Mutations in a minibinder against single-stranded DNA-binding protein

The target was single-stranded DNA-binding protein from Gammaproteobacteria.

Target sequence: MSRGMNEVRIVGNVGNDPEIKTLDGGQKLVNFSVATSDSWLDKETNERKEVTEWHRITLFGKSAEIAEKYVKKGTLVLIEGQLKTRKYNDNGTERYALGISVPPQGFQILSGGRKAEQSEPPQQS

Starting binder sequence: GRHYNFSVKDLIDVPEMQGIPMRDKNGNLTEPAQRFRAFAEKEMKKGLSLKELLKLVAQKLAEEFAGEEDKEEFAEDRLEDFLEIFEAAQ

Co-folded model of the target and the binder:
């Protein structure tokens, strides 16, 4: 039984085409990064400032299959999942890998899937 | 023995996709990953149930990769992920 709550909800653009592995048993694993940005006006310099946070997303199962087919750099996605911090020892040095593990219903493409990037020009003005 | 719907390579690829340094920049297994592979190859020949096997290999990953104070939590996280991926593949 879990104690506390570990939930993440992110909407953002995919920063790279997915890294895909097909396991020998046929299951797919997919990694990609999702960007979220905050911007504001810096009162001291009167300049727009922007900070981008990258979120590592790991998908498997049906979500990975969908992501393989439809997700590319620039795709807008909704992610609902759990933070997973992986601590590990690399030759005596403690290191961290942070990612988001996404259950089957926690992944949605909001826009920019395999639409028209190769077969039709972008339709925005 | 028992046959599984996955290979030792799959047991390496999962943690690698999750950021554990199973391979170096040239794509070669790191020394801890080589020890993990040898262990997993041996255990997969013993006819263990899926859950028994996954528990043992998750523990081995923790022995090779986890920080001293985090081994139990590391192993539990690996086991949870392995079960989610491989138990559902039945």
């Amino acid at each position: 039984m879990s104690r506390g709550m570990n939930e993440v909800r992110i909407v953002g653009n995919v920063g790279n085409d997915p890294e895909i592995k097909t396991l020998d048993g046929g299951q797919k694993l997919v990694n990609f990064s999702v960007a979220t940005s905050d911007s504001w006006l810096d009162k001291e310099t009167n300049e727009r400032k922007e900070v981008t946070e990258w979120h590592r997303i790991t998908l498997f199962g049906k979500s990975a299959e969908i992501a393989e087919k439809y997700v590319k750099k620039g795709t807008l996605v909704l992610i609902e999942g759990q933070l997973k911090t992986r601590k590990y020892n690399d030759n005596g040095t403690e290191r961290y890998a942070l990612g988001i593990s996404v259950p089957p219903q926690g992944f949605q493409i909001l826009s920019g899937g395999r639409k028209a990037e190769q077969s039709e020009p972008p339709q925005q003005s | 023995g028992r046959h599984y719907n996955f290979s030792v390579k799959d047991l390496i690829d999962v943690p690698e996709m999750q950021g554990i340094p199973m391979r170096d920049k040239n794509g070669n297994l790191t020394e801890p990953a080589q020890r993990f592979r040898a262990f997993a190859e041996k255990e997969m020949k013993k006819g263990l149930s899926l859950k028994e096997l996954l528990k043992l290999v998750a523990q081995k990953l923790a022995e090779e990769f986890a920080g001293e104070e985090d081994k139990e939590e590391f192993a539990e996280d690996r086991l949870e992920d392995f079960l989610e991926i491989f138990e559902a593949a039945q």

All structures and binding effects described here were predicted by computation, and none was measured.

The first candidate carried Met17→Leu in helix 1 of the starting design, which served as the reference. Met17 lay against target Glu19, Lys21, Leu29, Val30 and Asn31, and its backbone hydrogen-bonded to Asn31 and Arg56. Predicted binding was far worse than that of the reference. The variant could not be placed reliably on the target, perhaps because branched leucine lacked methionine's reach and flexibility.

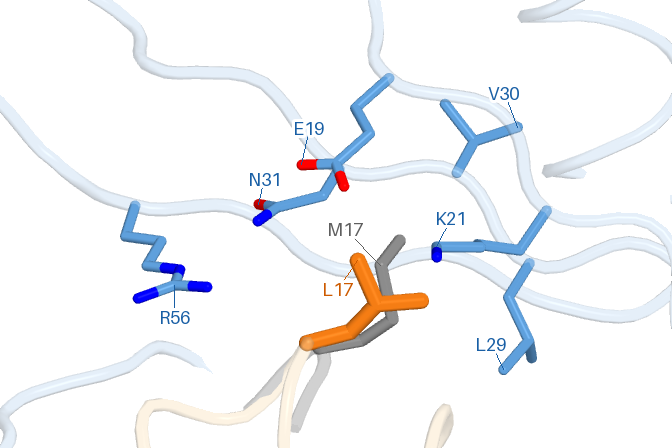
Met17→Leu, with the old side chain gray, the new one orange, and target Glu19, Lys21, Leu29, Val30, Asn31 and Arg56 blue. In every panel, a dashed line is a polar contact in that particular model; a bond that most other predictions lack is treated as absent in the text.

Met17→Lys put a long, charged side chain against the same target strands. It was predicted to weaken binding greatly, and no dependable complex emerged. Length alone apparently did not suffice, and burying a charge beside target Leu29 would probably be costly.

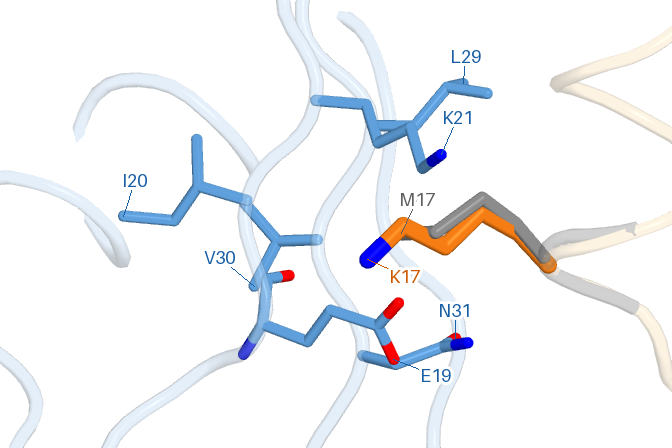
Met17→Lys, overlaid on the reference pose, near target Glu19, Lys21, Leu29 and Asn31.

Ile85→Phe enlarged a helix 4 residue that rested on target Phe60. The modelled variant engaged the target far less strongly than the reference did. Its position was uncertain, but the rigid ring may have been too bulky for the space isoleucine filled.

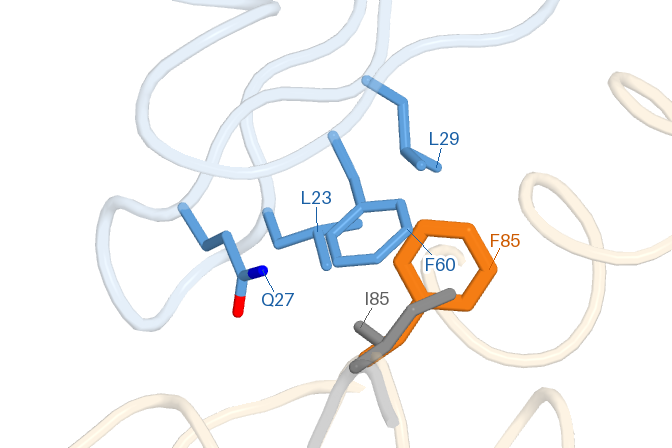
Ile85→Phe near target Leu23, Gln27, Leu29 and Phe60.

The next candidate combined Asp10→Val, Phe65→Leu, Ala66→His and Glu69→Tyr. Asp10, in helix 1, touched target Leu23 and Asp24 and hydrogen-bonded to the backbone of Asp24 and Gly25. Binder Phe65 grazed target Lys87 and Tyr88, Ala66 grazed Lys87, and Glu69 had no lasting contact. This binder was predicted to underperform the reference by a wide margin, with no clear binding mode. Valine cannot make aspartate's side-chain hydrogen bonds, although any of the mutations could have contributed.

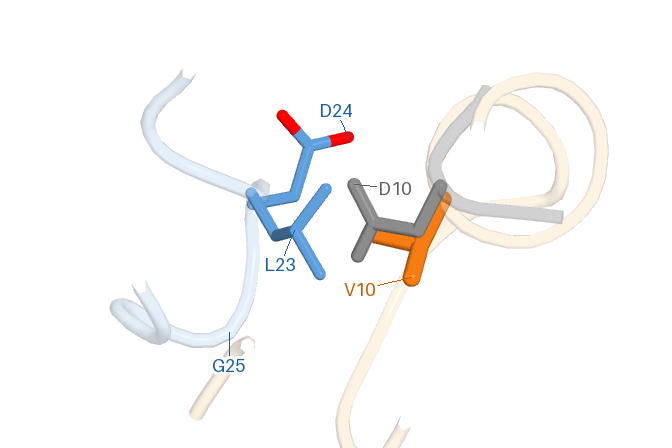
Asp10→Val, overlaid on the reference pose, near target Leu23, Asp24 and Gly25.

Ala89→Asn changed a loop residue near the binder's C-terminus that touched target Gln27. Judged against the reference, it made essentially no difference to predicted binding and was not kept. Asparagine still lay against Gln27, and its amide apparently added nothing useful.

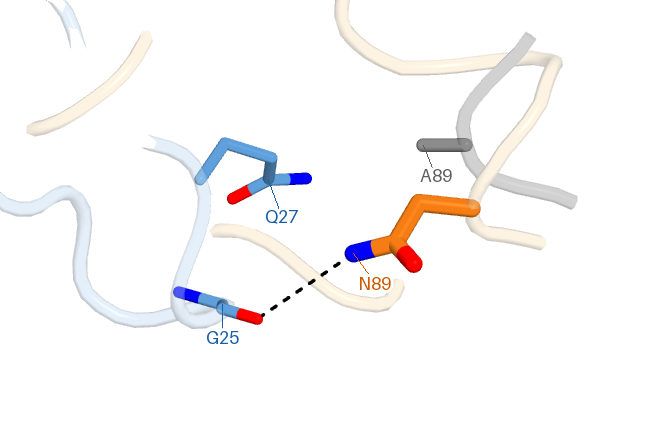
Ala89→Asn near target Gly25 and Gln27.

Ala89→Tyr put a much larger side chain at the same contact with target Gln27. In computed binding, it was neither a clear gain nor a clear loss, and the reference stayed. Tyrosine kept the contact, while binder Gly67 gained a backbone hydrogen bond with target Lys87. Position 89 seemed to tolerate extra bulk without rewarding it.

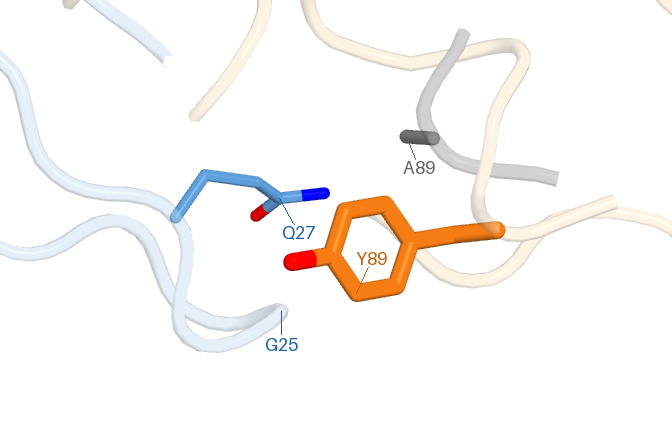
Ala89→Tyr near target Gly25 and Gln27.

Phe86→Met replaced a helix 4 ring that sat against target Leu23. Predicted binding was about equal to that of the reference, and phenylalanine was retained. Methionine made no persistent contact with the target, which suggested that the ring contributed little in this design.

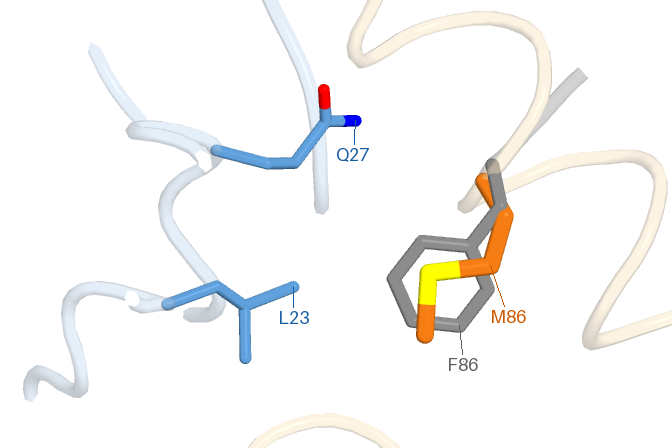
Phe86→Met near target Leu23 and Gln27.

Asp10→Trp, made alone, replaced the carboxylate that hydrogen-bonded to the target loop at Asp24 and Gly25. It sharply weakened predicted binding, leaving no trustworthy placement. Lost hydrogen bonds, the large indole or both could have been responsible. Aspartate seemed to suit this site despite the nearby negative charge of target Asp24.

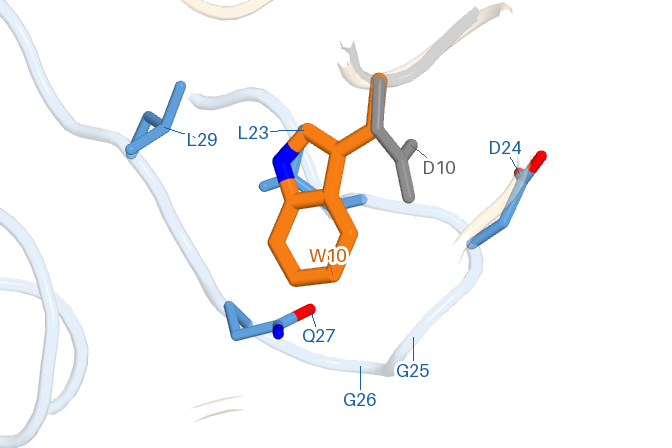
Asp10→Trp, overlaid on the reference pose, near target Leu23, Asp24, Gly25 and Gln27.

Pro21→Met altered a binder loop residue that leaned on target Tyr88. The variant was predicted to engage the target less strongly than the reference did. Its contacts could not be established, but proline may have held the loop in shape while offering a compact surface to the tyrosine ring.

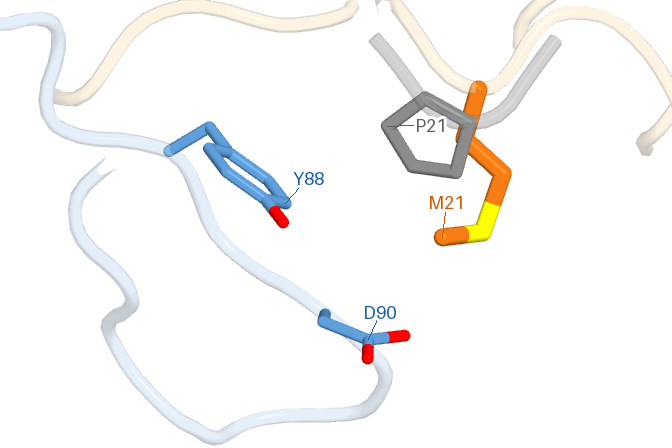
Pro21→Met near target Tyr88 and Asp90.

Asp13→Gln, Ala66→Ile, Arg78→Leu and Asp81→Tyr came together. Asp13, in helix 1, formed a salt bridge with target Lys21, and Ala66 brushed target Lys87. In helix 4, Arg78 sat near the like charge of target Arg86, which Asp81 only just reached. The binder fell far short of the reference in predicted binding and had no well-defined position on the target. Losing the salt bridge may have mattered, but the individual effects could not be separated.

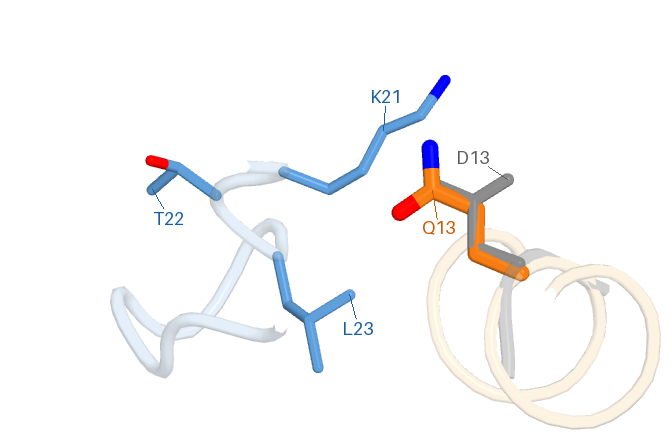
Asp13→Gln near target Lys21, Thr22 and Leu23.

Phe65→Ile changed the helix 3 residue that made glancing contact with target Lys87 and Tyr88. Judged against the reference, still the starting design, it improved predicted binding, and this candidate became the new reference. Ile65 settled against Tyr88 and formed a backbone-to-backbone hydrogen bond with target Asn89. The smaller side chain probably let the main chain approach this target strand. That appeared to outweigh changes at target Lys21, which lost its salt bridge with binder Glu16 and came near the like charge of binder Lys9.

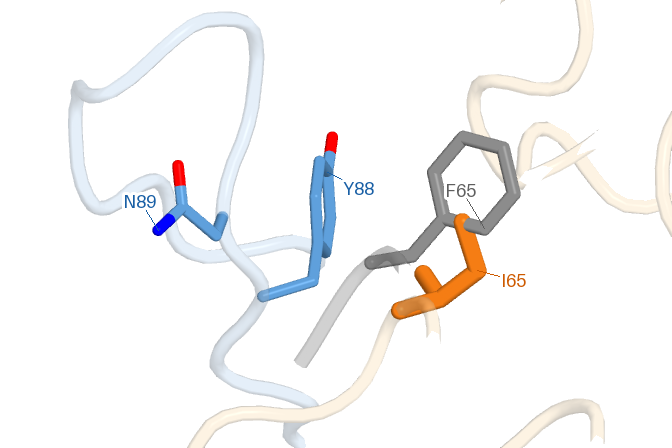
Phe65→Ile near target Tyr88 and Asn89.

Arg78→Phe replaced the positive helix 4 residue beside target Arg86 with a neutral ring. In modelled binding it was an improvement over the reference, and it was carried forward with Ile65. Phe78 lay against Arg86, which also gained a hydrogen bond from binder Gln18 and a salt bridge with binder Asp81. Binder Ile20 came to rest on target Tyr88. The likely explanation was that charge repulsion had given way to an aromatic surface, a good partner for arginine.

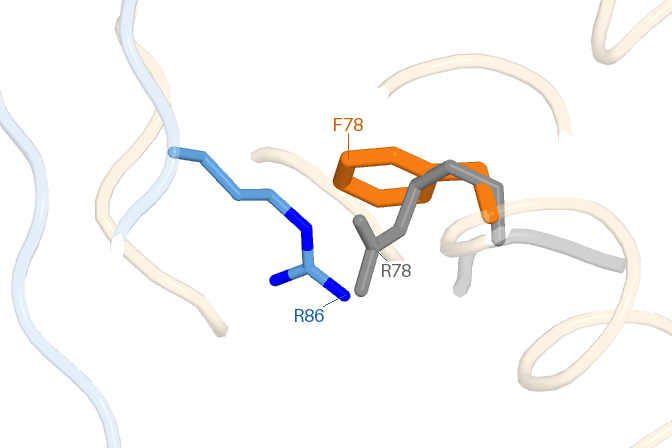
Arg78→Phe beside target Arg86.

Another candidate carried Asn5→Pro, Arg23→Lys, Glu68→Asp and Asp77→Ser. Among the binder's loop residues, Asn5 hydrogen-bonded through its backbone to target Gln27, while Arg23 and Glu68 had no stable contacts. Asp77, in helix 4, touched target Lys84. Predicted binding was better than that of the reference, and all four mutations were kept. Pro5 preserved the backbone bond, Lys23 still had no regular partner, Asp68 skimmed target Glu94, and Ser77 hydrogen-bonded to target Arg86 through both backbone and side chain. Those bonds offered a plausible reason, but no candidate tested Ser77 alone.

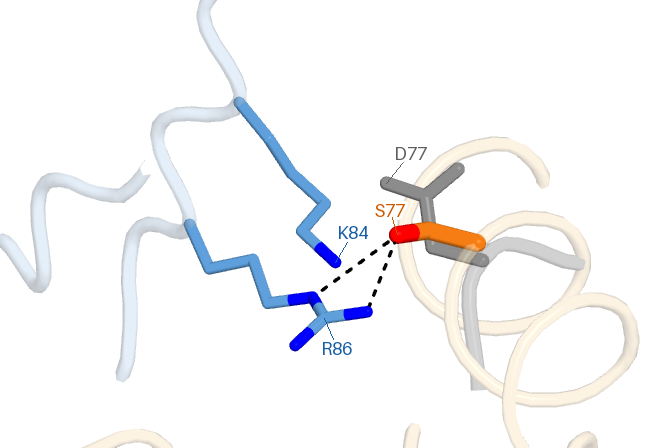
Asp77→Ser near target Lys84 and Arg86.

Ala66→Pro changed a loop residue in light contact with target Lys87, Tyr88 and Asn89. It was predicted to weaken binding severely and was dropped. Pro66 lay against Asn89 and made a backbone hydrogen bond with it, and binder Asp13, Ile65 and Ser77 also gained contacts. However, binder Met17 lost its backbone bond to target Arg56, Gln18 its bond to target Arg86, and Ile20 its contact with target Tyr88. A stiffer loop may have shifted the binder, gaining local fit at the expense of the region around Met17.

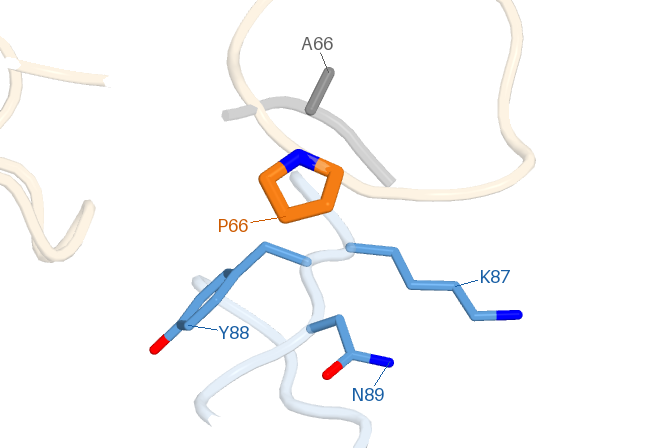
Ala66→Pro near target Lys87, Tyr88 and Asn89.

Met17→Ser, Phe74→Ile, Phe86→His and Ala89→Leu were made together. Met17 covered the target patch around Leu29, and Phe74, in helix 4, rested on target Arg86. Phe86 touched target Leu23 and Gln27, and Ala89 also met Gln27. The modelled variant engaged the target far less strongly than the reference did. Ser17 made backbone bonds to target Arg56 and Thr58 but packed only against Leu29. Ile74 met target Lys87, His86 scarcely reached Leu23, and Leu89 touched target Gly25 and Gln27. Salt bridges to target Lys21 returned, while binder Pro5 and Ile20 lost contacts. Reduced packing at position 17 would fit the earlier methionine replacements, though it was not isolated here.

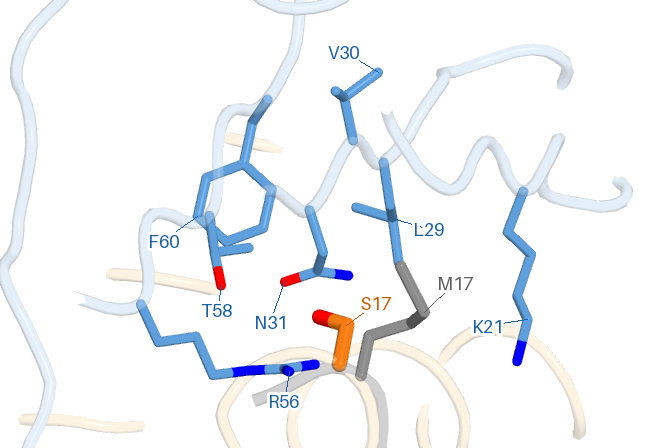
Met17→Ser near target Lys21, Leu29, Asn31, Arg56 and Thr58.

Gln18→Asp altered a helix 1 residue that lay against target Thr58 and Phe60 and hydrogen-bonded to target Lys84 and Arg86. This binder was predicted to underperform the reference badly, and no reliable arrangement was found. Although its charge complemented the basic residues, aspartate was probably too short to bridge the same partners and costly to bury beside Phe60.

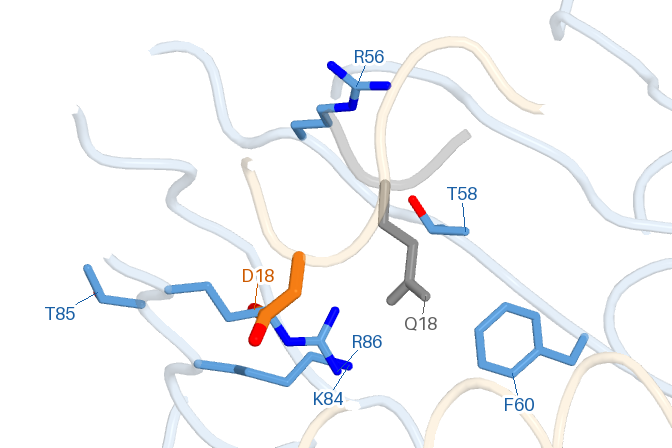
Gln18→Asp, overlaid on the reference pose, near target Thr58, Phe60, Lys84 and Arg86.

Phe74→Glu exchanged a ring resting on target Arg86 for a negative charge. Judged against the reference, it diminished predicted binding and was not kept. Glu74 only brushed target Thr85, Arg86 and Lys87, forming no salt bridge. Binder Gln18 lost contact with target Thr58, and binder Gly67 lost its backbone bond with Lys87. Aromatic packing appeared to serve this position better than an opposite charge.

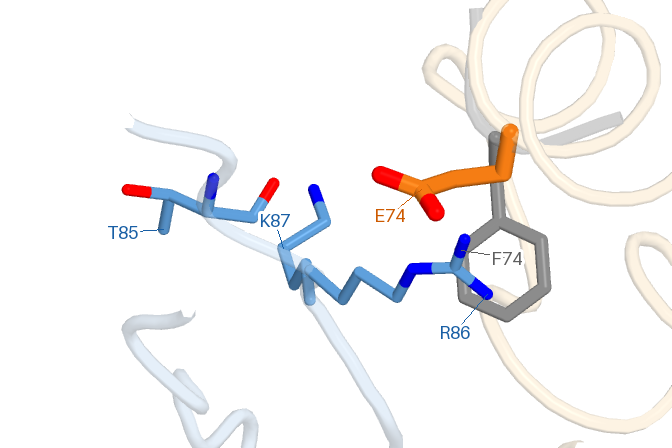
Phe74→Glu near target Thr85, Arg86 and Lys87.

The best design carried Asn5→Pro, Arg23→Lys, Phe65→Ile, Glu68→Asp, Asp77→Ser and Arg78→Phe. It was predicted to bind far better than the starting design, with a confidently modelled interface.

Final binder sequence: GRHYPFSVKDLIDVPEMQGIPMKDKNGNLTEPAQRFRAFAEKEMKKGLSLKELLKLVAQKLAEEIAGDEDKEEFAESFLEDFLEIFEAAQ

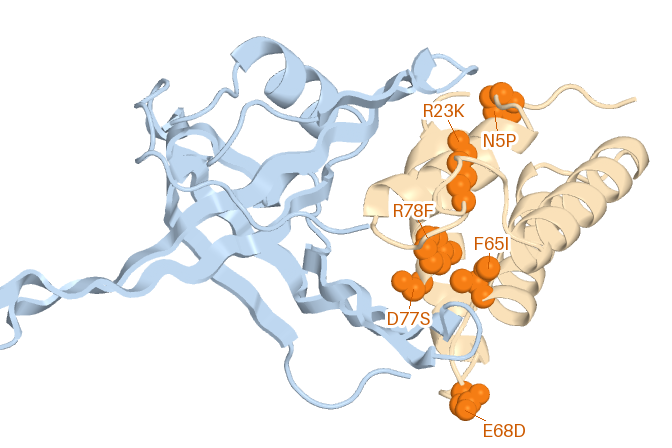
The final complex, with the target pale blue, the binder pale orange and the mutated side chains as orange spheres.

The predictions favored a binder with flexible, nonpolar methionine at 17 over the target's Leu29 patch, aspartate at 10 to bond with the backbone of target Asp24 and Gly25, and glutamine at 18 to reach target Phe60, Lys84 and Arg86. Around target Arg86 they favored aromatic rings at 74 and 78, accompanied in the best design by polar contacts from Ser77 and Asp81. Compact nonpolar residues suited the other sites: Ile85 against target Phe60, Pro21 against target Tyr88, and Ile65 where the binder's backbone paired with target Asn89. Positions 86 and 89 tolerated the single mutations tried. The predictions argued against replacing Met17, placing large rings at 10 or 85, acidic residues at 18 or 74, proline at 66, or a positive charge at 78 facing target Arg86.